# Editing an antibody Fv against a bacterial HMA domain-containing protein

The binder, an antibody Fv, covered a patch of loops and helix ends on a bacterial HMA domain-containing protein. The patch centred on a stretch bearing two cysteines and a histidine, flanked by a threonine-containing turn with a nearby arginine and by a glycine-phenylalanine-proline loop.

Target sequence: MTLLSVPDMSCGHCKASVTQALSALPGTATISVDLTTRQVEVAGTAAEETILAALNEIGFPAHVIAAK

Starting design: VH: QVQLVESGGNVVQPGRSLRLSCTASGFTFSDYHMHWVRQAPDKGLEWVAIIKRNKGVKFYADSVKGRFTISRDNSKDTLYLQMNSLRAEDTAVYYCAKEGYEPESGGTFEVWGQGTTVTVSS VL: DIQMTQSPSTLSASVGDRVTITCRASQSVYINLAWYQQKPGKAPKLLIYKASSLQSGVPSRFSGSGSGTEFTLTISGLQPDDFATYYCQQIEGPITFGQGTKVEIK

Predicted complex (target, then binder):
Amino acid sequence: MTLLSVPDMSCGHCKASVTQALSALPGTATISVDLTTRQVEVAGTAAEETILAALNEIGFPAHVIAAK
Amino acid sequence: QVQLVESGGNVVQPGRSLRLSCTASGFTFSDYHMHWVRQAPDKGLEWVAIIKRNKGVKFYADSVKGRFTISRDNSKDTLYLQMNSLRAEDTAVYYCAKEGYEPESGGTFEVWGQGTTVTVSS
Amino acid sequence: DIQMTQSPSTLSASVGDRVTITCRASQSVYINLAWYQQKPGKAPKLLIYKASSLQSGVPSRFSGSGSGTEFTLTISGLQPDDFATYYCQQIEGPITFGQGTKVEIK
Repeated sequence: MTLLSVPDMSCGHCKASVTQALSALPGTATISVDLTTRQVEVAGTAAEETILAALNEIGFPAHVIAAK
Repeated sequence: QVQLVESGGNVVQPGRSLRLSCTASGFTFSDYHMHWVRQAPDKGLEWVAIIKRNKGVKFYADSVKGRFTISRDNSKDTLYLQMNSLRAEDTAVYYCAKEGYEPESGGTFEVWGQGTTVTVSS
Repeated sequence: DIQMTQSPSTLSASVGDRVTITCRASQSVYINLAWYQQKPGKAPKLLIYKASSLQSGVPSRFSGSGSGTEFTLTISGLQPDDFATYYCQQIEGPITFGQGTKVEIK
């Protein structure tokens, strides 16, 4: 489980775009988006580096807050 | 002093096109997400479009999707709205708006221009 | 889309009054709600963001409260400058505004 800060995720359309990009990654399970905190929680086996690269590619650069 | 100045509003016939501009000053334009918001006569506010600061990511209201294009030129500190296939219901004052920034006011419209008037009429 | 409904549509009040405007969302927007003031012929002005945070330069007689689906803007000690139309805005979904509440003299 990886918790990410995604500061540019400021609207409901942003949630959909982020969710779609992460769902396309091999090994992602549950994706939970919180617009109040601008945070995304990703469950599954996808590597942190892969998650960060996917978000950066679609214009939503992120950083890891916590990983379990 | 942060300032947004819209231009390009006009009276046009239905089916025609119009391009709005918004010149920004007093802040680093490329650091902020920018919006268009409109207000029809005697009506409330309607969000139209956003262009994100990153990679030109754009979103539109359903009412304008496919007809309007938002764009920006960061070298000129200028936001644009290309409006095609104009309809009578597009008649409004069009405002340029600067989104707030971190940590907490993002998603809200911190600064607005004075607006430019578009009238679509036979 | 998340619909925002304001009440009342029009409110008559006197200088010095305490006025309350309500905004109701069709589904939870958590605290992702802002309030704007608009005077005739002018652009809107941001008053409150994140339901209760006062924007810089806004007088402290303005306050916001609420979360989820129900929010209020309160003006304590109404001043002549406060006669205007007020809009709420949510950002949890595709951005939508309330229809406005006009605050009038008397």

Structures and outcomes were computed, not measured, with binding changes reflecting how a structure prediction model rated each interface. Numbering runs sequentially along each chain rather than following an antibody scheme.

## Heavy-chain P103V

Heavy-chain P103V ranked higher than the starting design and was carried forward. This CDR-H3 proline had no steady contact, whereas valine rested against target R38 and hydrogen-bonded to it through the backbone. R38 lost its salt bridge with heavy-chain E102 and its hydrogen bond to the heavy-chain G106 backbone. Removing the rigid proline may have let the loop fit the arginine better.

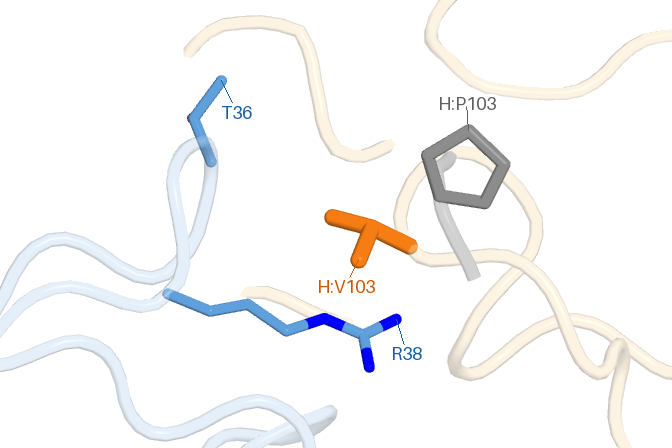
Heavy-chain P103V beside target T36 and R38, with the old side chain gray, the new one orange and target residues blue. Here and below, any dashes link polar atoms that lie close in one sampled model; the text follows the consensus of the predictions, so the two can differ.

## Light-chain P94A

Light-chain P94A ranked level with the best design so far and was not kept. Alanine lay against target H13 as proline had, suggesting that this CDR-L3 contact did not require the ring.

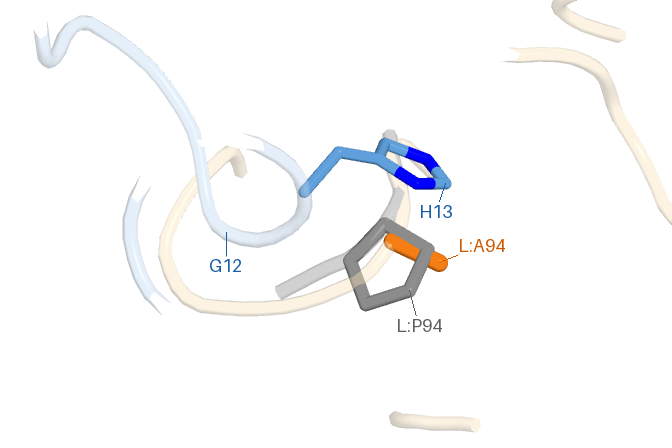
Light-chain P94A beside target G12 and H13.

## Heavy-chain K55Q + V57F

The predicted effect of heavy-chain K55Q + V57F was strongly negative. In CDR-H2, lysine had lain along target E57 and G59, but glutamine only grazed N56 and E57. Phenylalanine met target I58 where valine had met F60. Either the reduced contact or the added bulk could have been responsible.

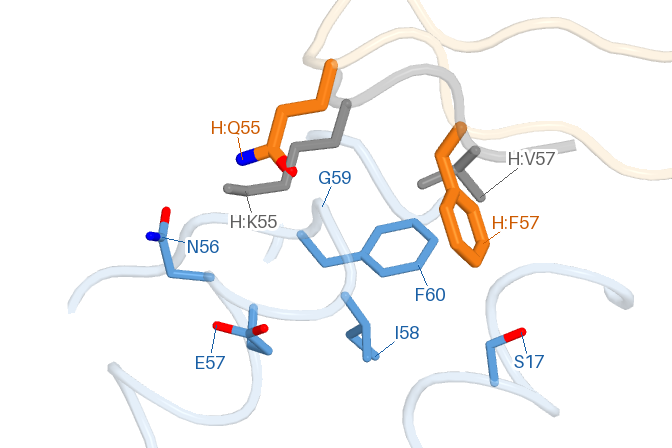
Heavy-chain K55Q + V57F near target N56, E57, I58, G59 and F60.

## Light-chain G93D

Light-chain G93D scored below the best design so far. This CDR-L3 glycine had formed a backbone-to-backbone hydrogen bond with target G12. Aspartate touched G12 without that bond, perhaps because a side chain hindered the close approach of the backbones.

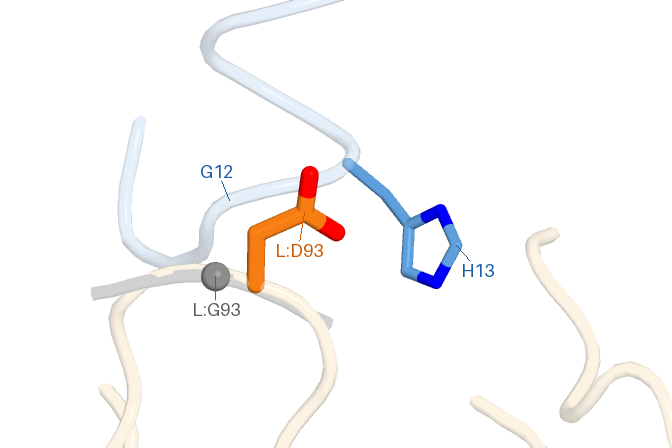
Light-chain G93D beside target G12 and H13.

## Heavy-chain N54H + F59Y

The heavy-chain N54H + F59Y mutant ranked higher, and both CDR-H2 edits were carried forward. Histidine kept asparagine's hydrogen bond to target D8 and its contact with G59, while also reaching P61. Tyrosine stayed against target H13 and C14, traded F60 for C11, and hydrogen-bonded to S17, a natural partner for its hydroxyl.

Elsewhere, heavy-chain R53 settled against target D8, while light-chain I91 and G93 lost their backbone bonds to target G12. Both edits put polar rings against a partly polar surface, but neither was tested alone.

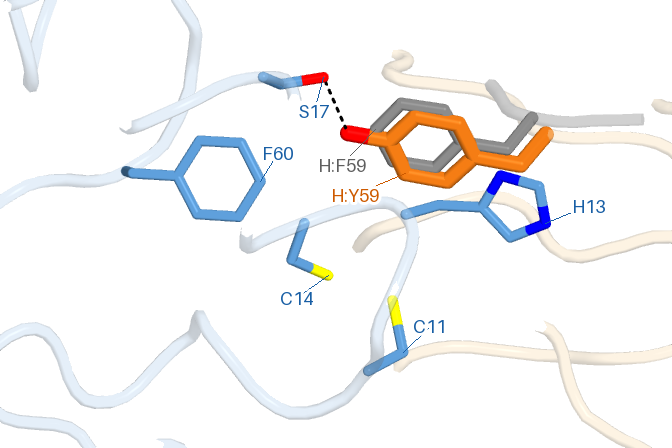
Heavy-chain F59Y among target C11, H13, C14, S17 and F60.

## Light-chain I31S + I91Y

Light-chain I31S + I91Y ranked far lower. The small serine in CDR-L1 lost isoleucine's contact with target T36, and the CDR-L3 tyrosine only skimmed the surface, as its predecessor had. Other losses included the salt bridge from light-chain E92 to target K15, so the disturbance apparently spread beyond the edited positions.

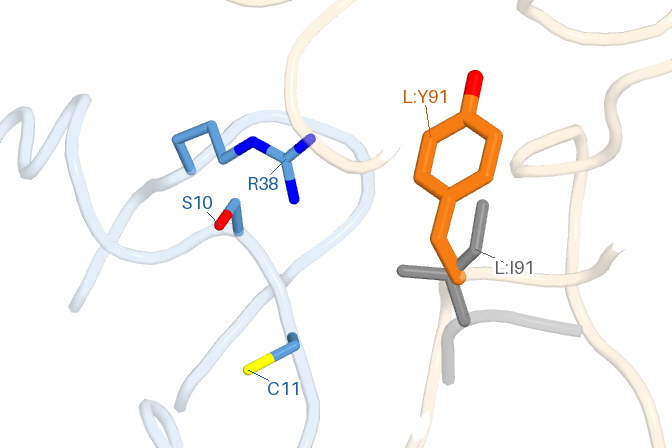
Light-chain I91Y near target S10, C11 and R38.

## Heavy-chain K52L

Heavy-chain K52L had a negative predicted effect. This CDR-H2 lysine had hydrogen-bonded to target S10 and the D8 backbone while lying against C14 and F60. Leucine, with no side-chain donor, retained only F60. Heavy-chain H33 took over the bond to the D8 backbone, but heavy-chain Y59 lost contact with target C11 and C14. In this background, the rearrangement seemingly fell short of compensating.

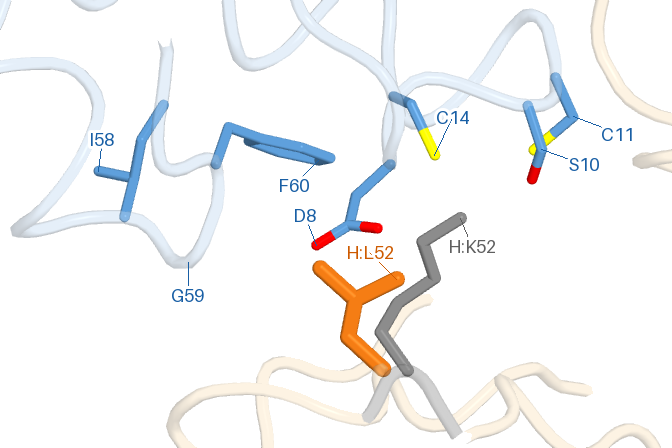
Heavy-chain K52L among target D8, S10, C14 and F60.

## Light-chain K50L + E92Y

With light-chain K50L + E92Y, the mutant scored far below the best design so far. Leucine in CDR-L2 lost lysine's hydrogen bond to the target T36 backbone. Tyrosine in CDR-L3 gained contact with target L35 and a backbone bond to G12, but gave up the salt bridge to K15. The charged side chains probably suited these polar partners better, though the two edits' effects could not be separated.

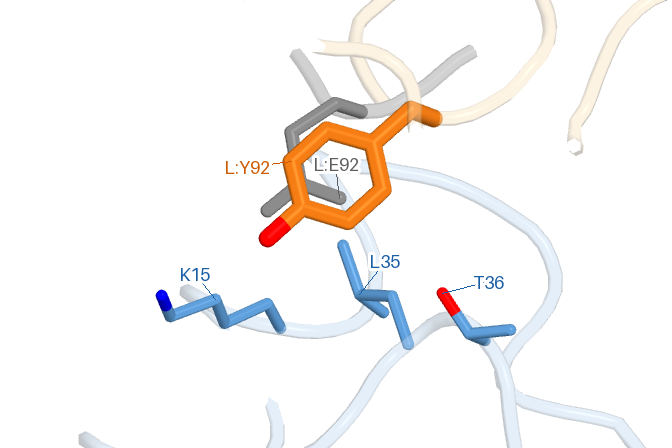
Light-chain E92Y near target K15, L35 and T36.

## Heavy-chain K52R + G107Q

Heavy-chain K52R + G107Q ranked much lower. Arginine preserved the contacts with target F60 and the D8 backbone but lost those with S10 and C14. In CDR-H3, glutamine pressed against target S10 and C11, where glycine had only brushed S10. The larger side chains may have crowded this loop.

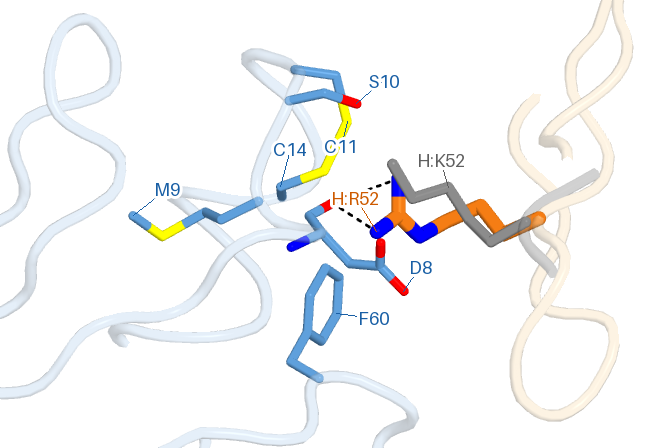
Heavy-chain K52R among target D8, S10, C14 and F60.

## Heavy-chain H33Y + light-chain E92F

For heavy-chain H33Y + light-chain E92F, the predicted effect was sharply negative. The CDR-H1 histidine had rested on target D8, and the glutamate had paired with target K15. Phenylalanine cannot form that salt bridge, but the mutant could not be placed reliably on the target, leaving the cause uncertain.

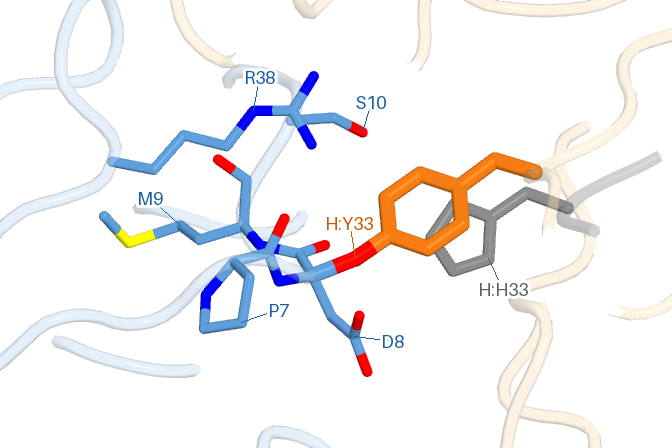
Heavy-chain H33Y near target D8, S10 and R38.

## Heavy-chain V103L + light-chain G93L

Heavy-chain V103L + light-chain G93L scored far below the best design so far. Valine had engaged target R38, while glycine had lightly touched target G12. Both edits added bulk, but without a dependable model of the complex there were no new contacts to explain the drop.

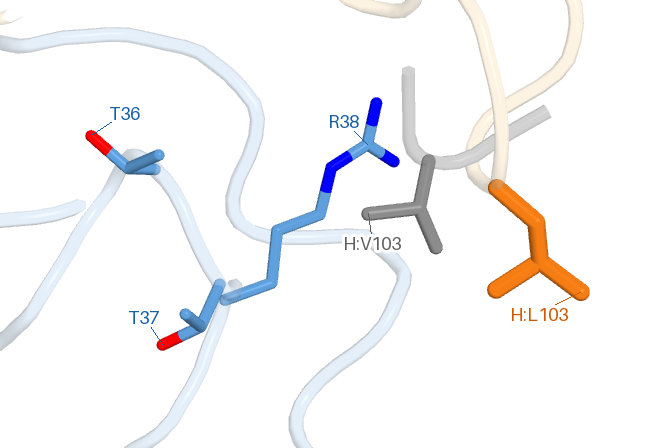
Heavy-chain V103L, laid onto the earlier design's pose, near target T36, T37 and R38.

## Heavy-chain K52L + light-chain P94S

Heavy-chain K52L + light-chain P94S scored above the best design so far, and both edits were carried forward. Leucine again touched only target F60, with heavy-chain H33 bonding to the target D8 backbone. Serine kept proline's contact with target H13 and added a hydrogen bond to it. Light-chain K50 and I91 also settled against target T36 and C11, respectively, although heavy-chain R53, Y59 and E102 lost contacts.

Since K52L alone had ranked lower from the same parent, P94S made the difference, plausibly through its bond to H13. Whether serine would also have helped with the lysine retained was not tested.

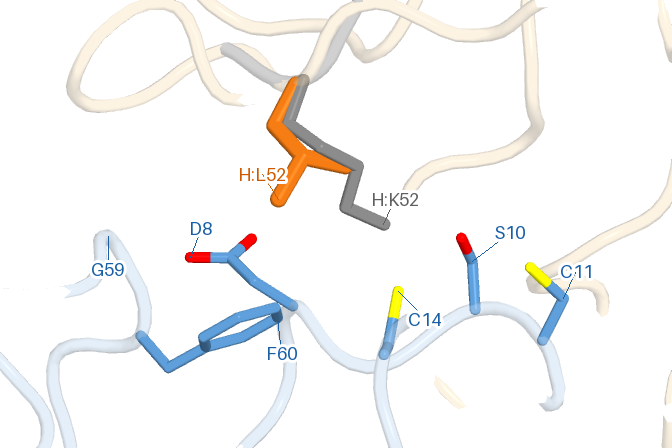
Heavy-chain K52L beside target D8, S10, C11, C14 and F60.

## Heavy-chain V57E + Y101F

The heavy-chain V57E + Y101F mutant ranked far lower. Valine had grazed target I58 and G59, whereas glutamate lay against I58, placing a negative charge beside a hydrophobic residue and near target E57. Neither aromatic residue at CDR-H3 position 101 made steady contact. Glutamate therefore seemed the likelier cause, though an indirect effect of Y101F remained possible.

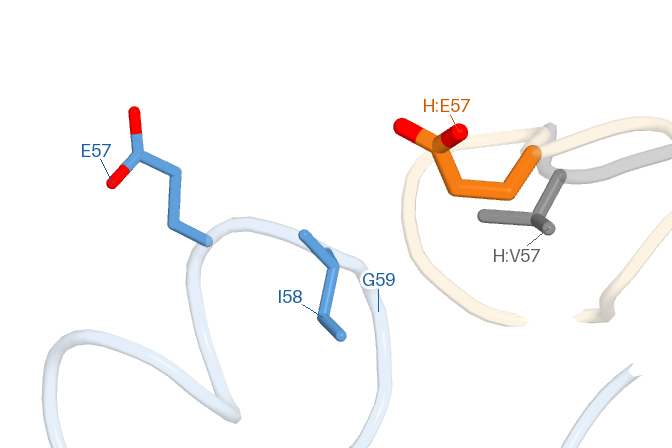
Heavy-chain V57E near target E57, I58 and G59.

## Light-chain Y30N

The predicted effect of light-chain Y30N was neutral, and the edit was not kept. Both side chains only brushed target T36, consistent with a peripheral role for this CDR-L1 position.

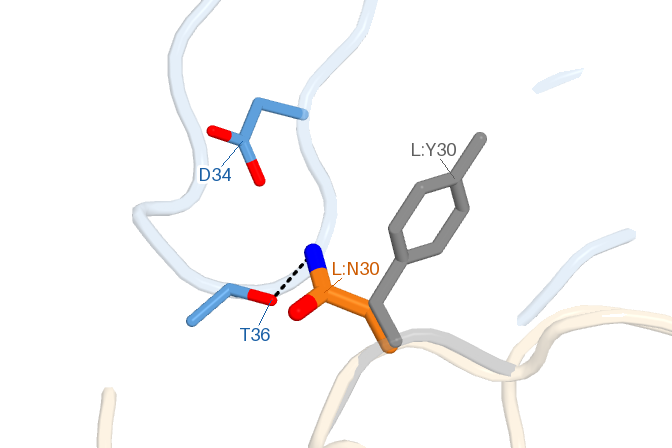
Light-chain Y30N near target D34 and T36.

## Heavy-chain Y59D

Heavy-chain Y59D ranked much lower than the best design so far. Tyrosine had covered target H13 and C14 and hydrogen-bonded to S17, while aspartate offered only a hydrogen bond to H13. Light-chain N32 also lost its bond to target T36. A short, charged side chain apparently could not replace the ring's broad contact.

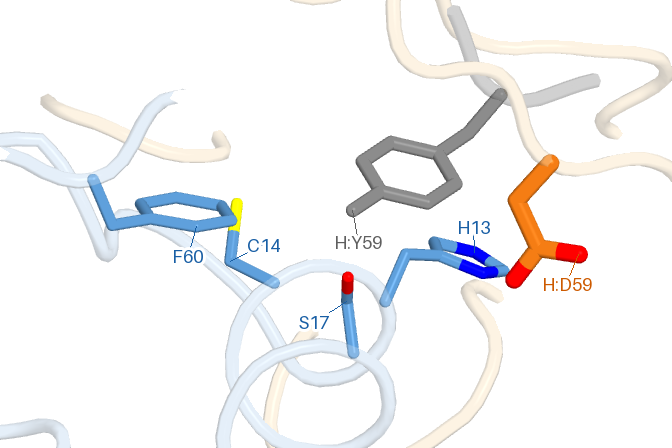
Heavy-chain Y59D among target H13, C14, S17 and F60.

## Heavy-chain Y59S + G107I

Heavy-chain Y59S + G107I had a strongly negative predicted effect. The edits removed the ring facing target H13, C14 and S17 and added bulk where glycine had skimmed target S10 and R38. Either could have hurt, but the modelled complex was too uncertain to show how.

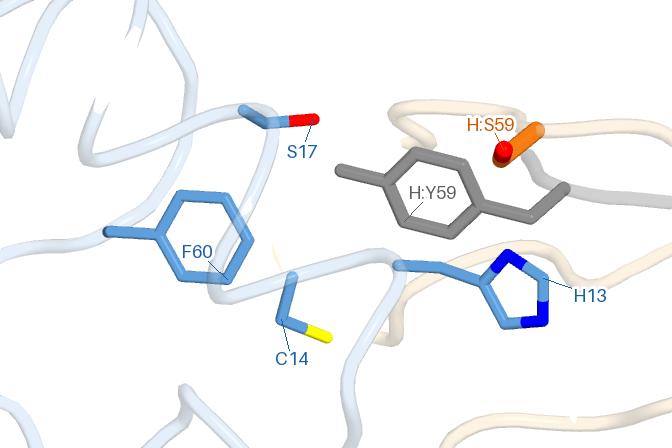
Heavy-chain Y59S near target H13, C14, S17 and F60.

## The final design and the target's preferences

The best design overall carried heavy-chain K52L + N54H + F59Y + P103V and light-chain P94S. It ranked far higher than the start, with a confidently predicted interface.

Final design: VH: QVQLVESGGNVVQPGRSLRLSCTASGFTFSDYHMHWVRQAPDKGLEWVAIILRHKGVKYYADSVKGRFTISRDNSKDTLYLQMNSLRAEDTAVYYCAKEGYEVESGGTFEVWGQGTTVTVSS VL: DIQMTQSPSTLSASVGDRVTITCRASQSVYINLAWYQQKPGKAPKLLIYKASSLQSGVPSRFSGSGSGTEFTLTISGLQPDDFATYYCQQIEGSITFGQGTKVEIK

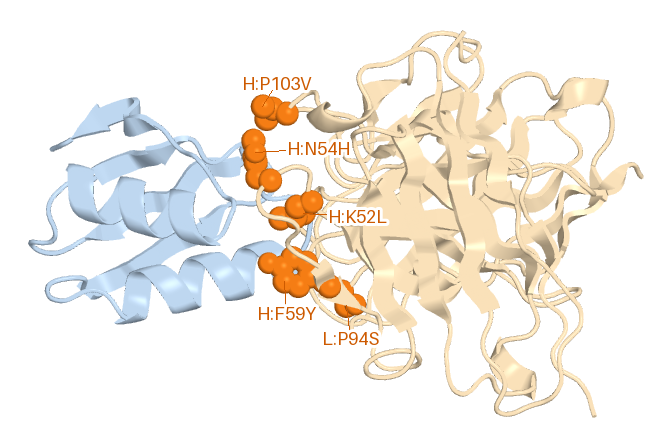
The whole final complex, with the target pale blue, the binder pale orange and side chains that differ from the start as orange spheres.

The predictions favored an aromatic ring at heavy-chain 59, with tyrosine covering target H13 and C14 and bonding to S17. They also favored a small hydrogen-bonding residue at light-chain 94, facing target H13. Leucine at heavy-chain 52 was favored only alongside that serine, and otherwise lysine ranked higher. Valine suited heavy-chain 103, against target R38.

Polar partners carried much of the remaining modelled interface: heavy-chain H33, R53 and H54 around target D8, heavy-chain E99 at target S10, light-chain E92 opposite target K15, and light-chain N32 and K50 at target T36.

The clearest things to avoid were aspartate at heavy-chain 59 and at light-chain 93, where glycine allowed a backbone bond to target G12. Less certainly, because the edits came in pairs, the predictions disfavored bulk at heavy-chain 107, large or acidic residues at heavy-chain 57, and replacing the light-chain E92 carboxylate with an aromatic ring.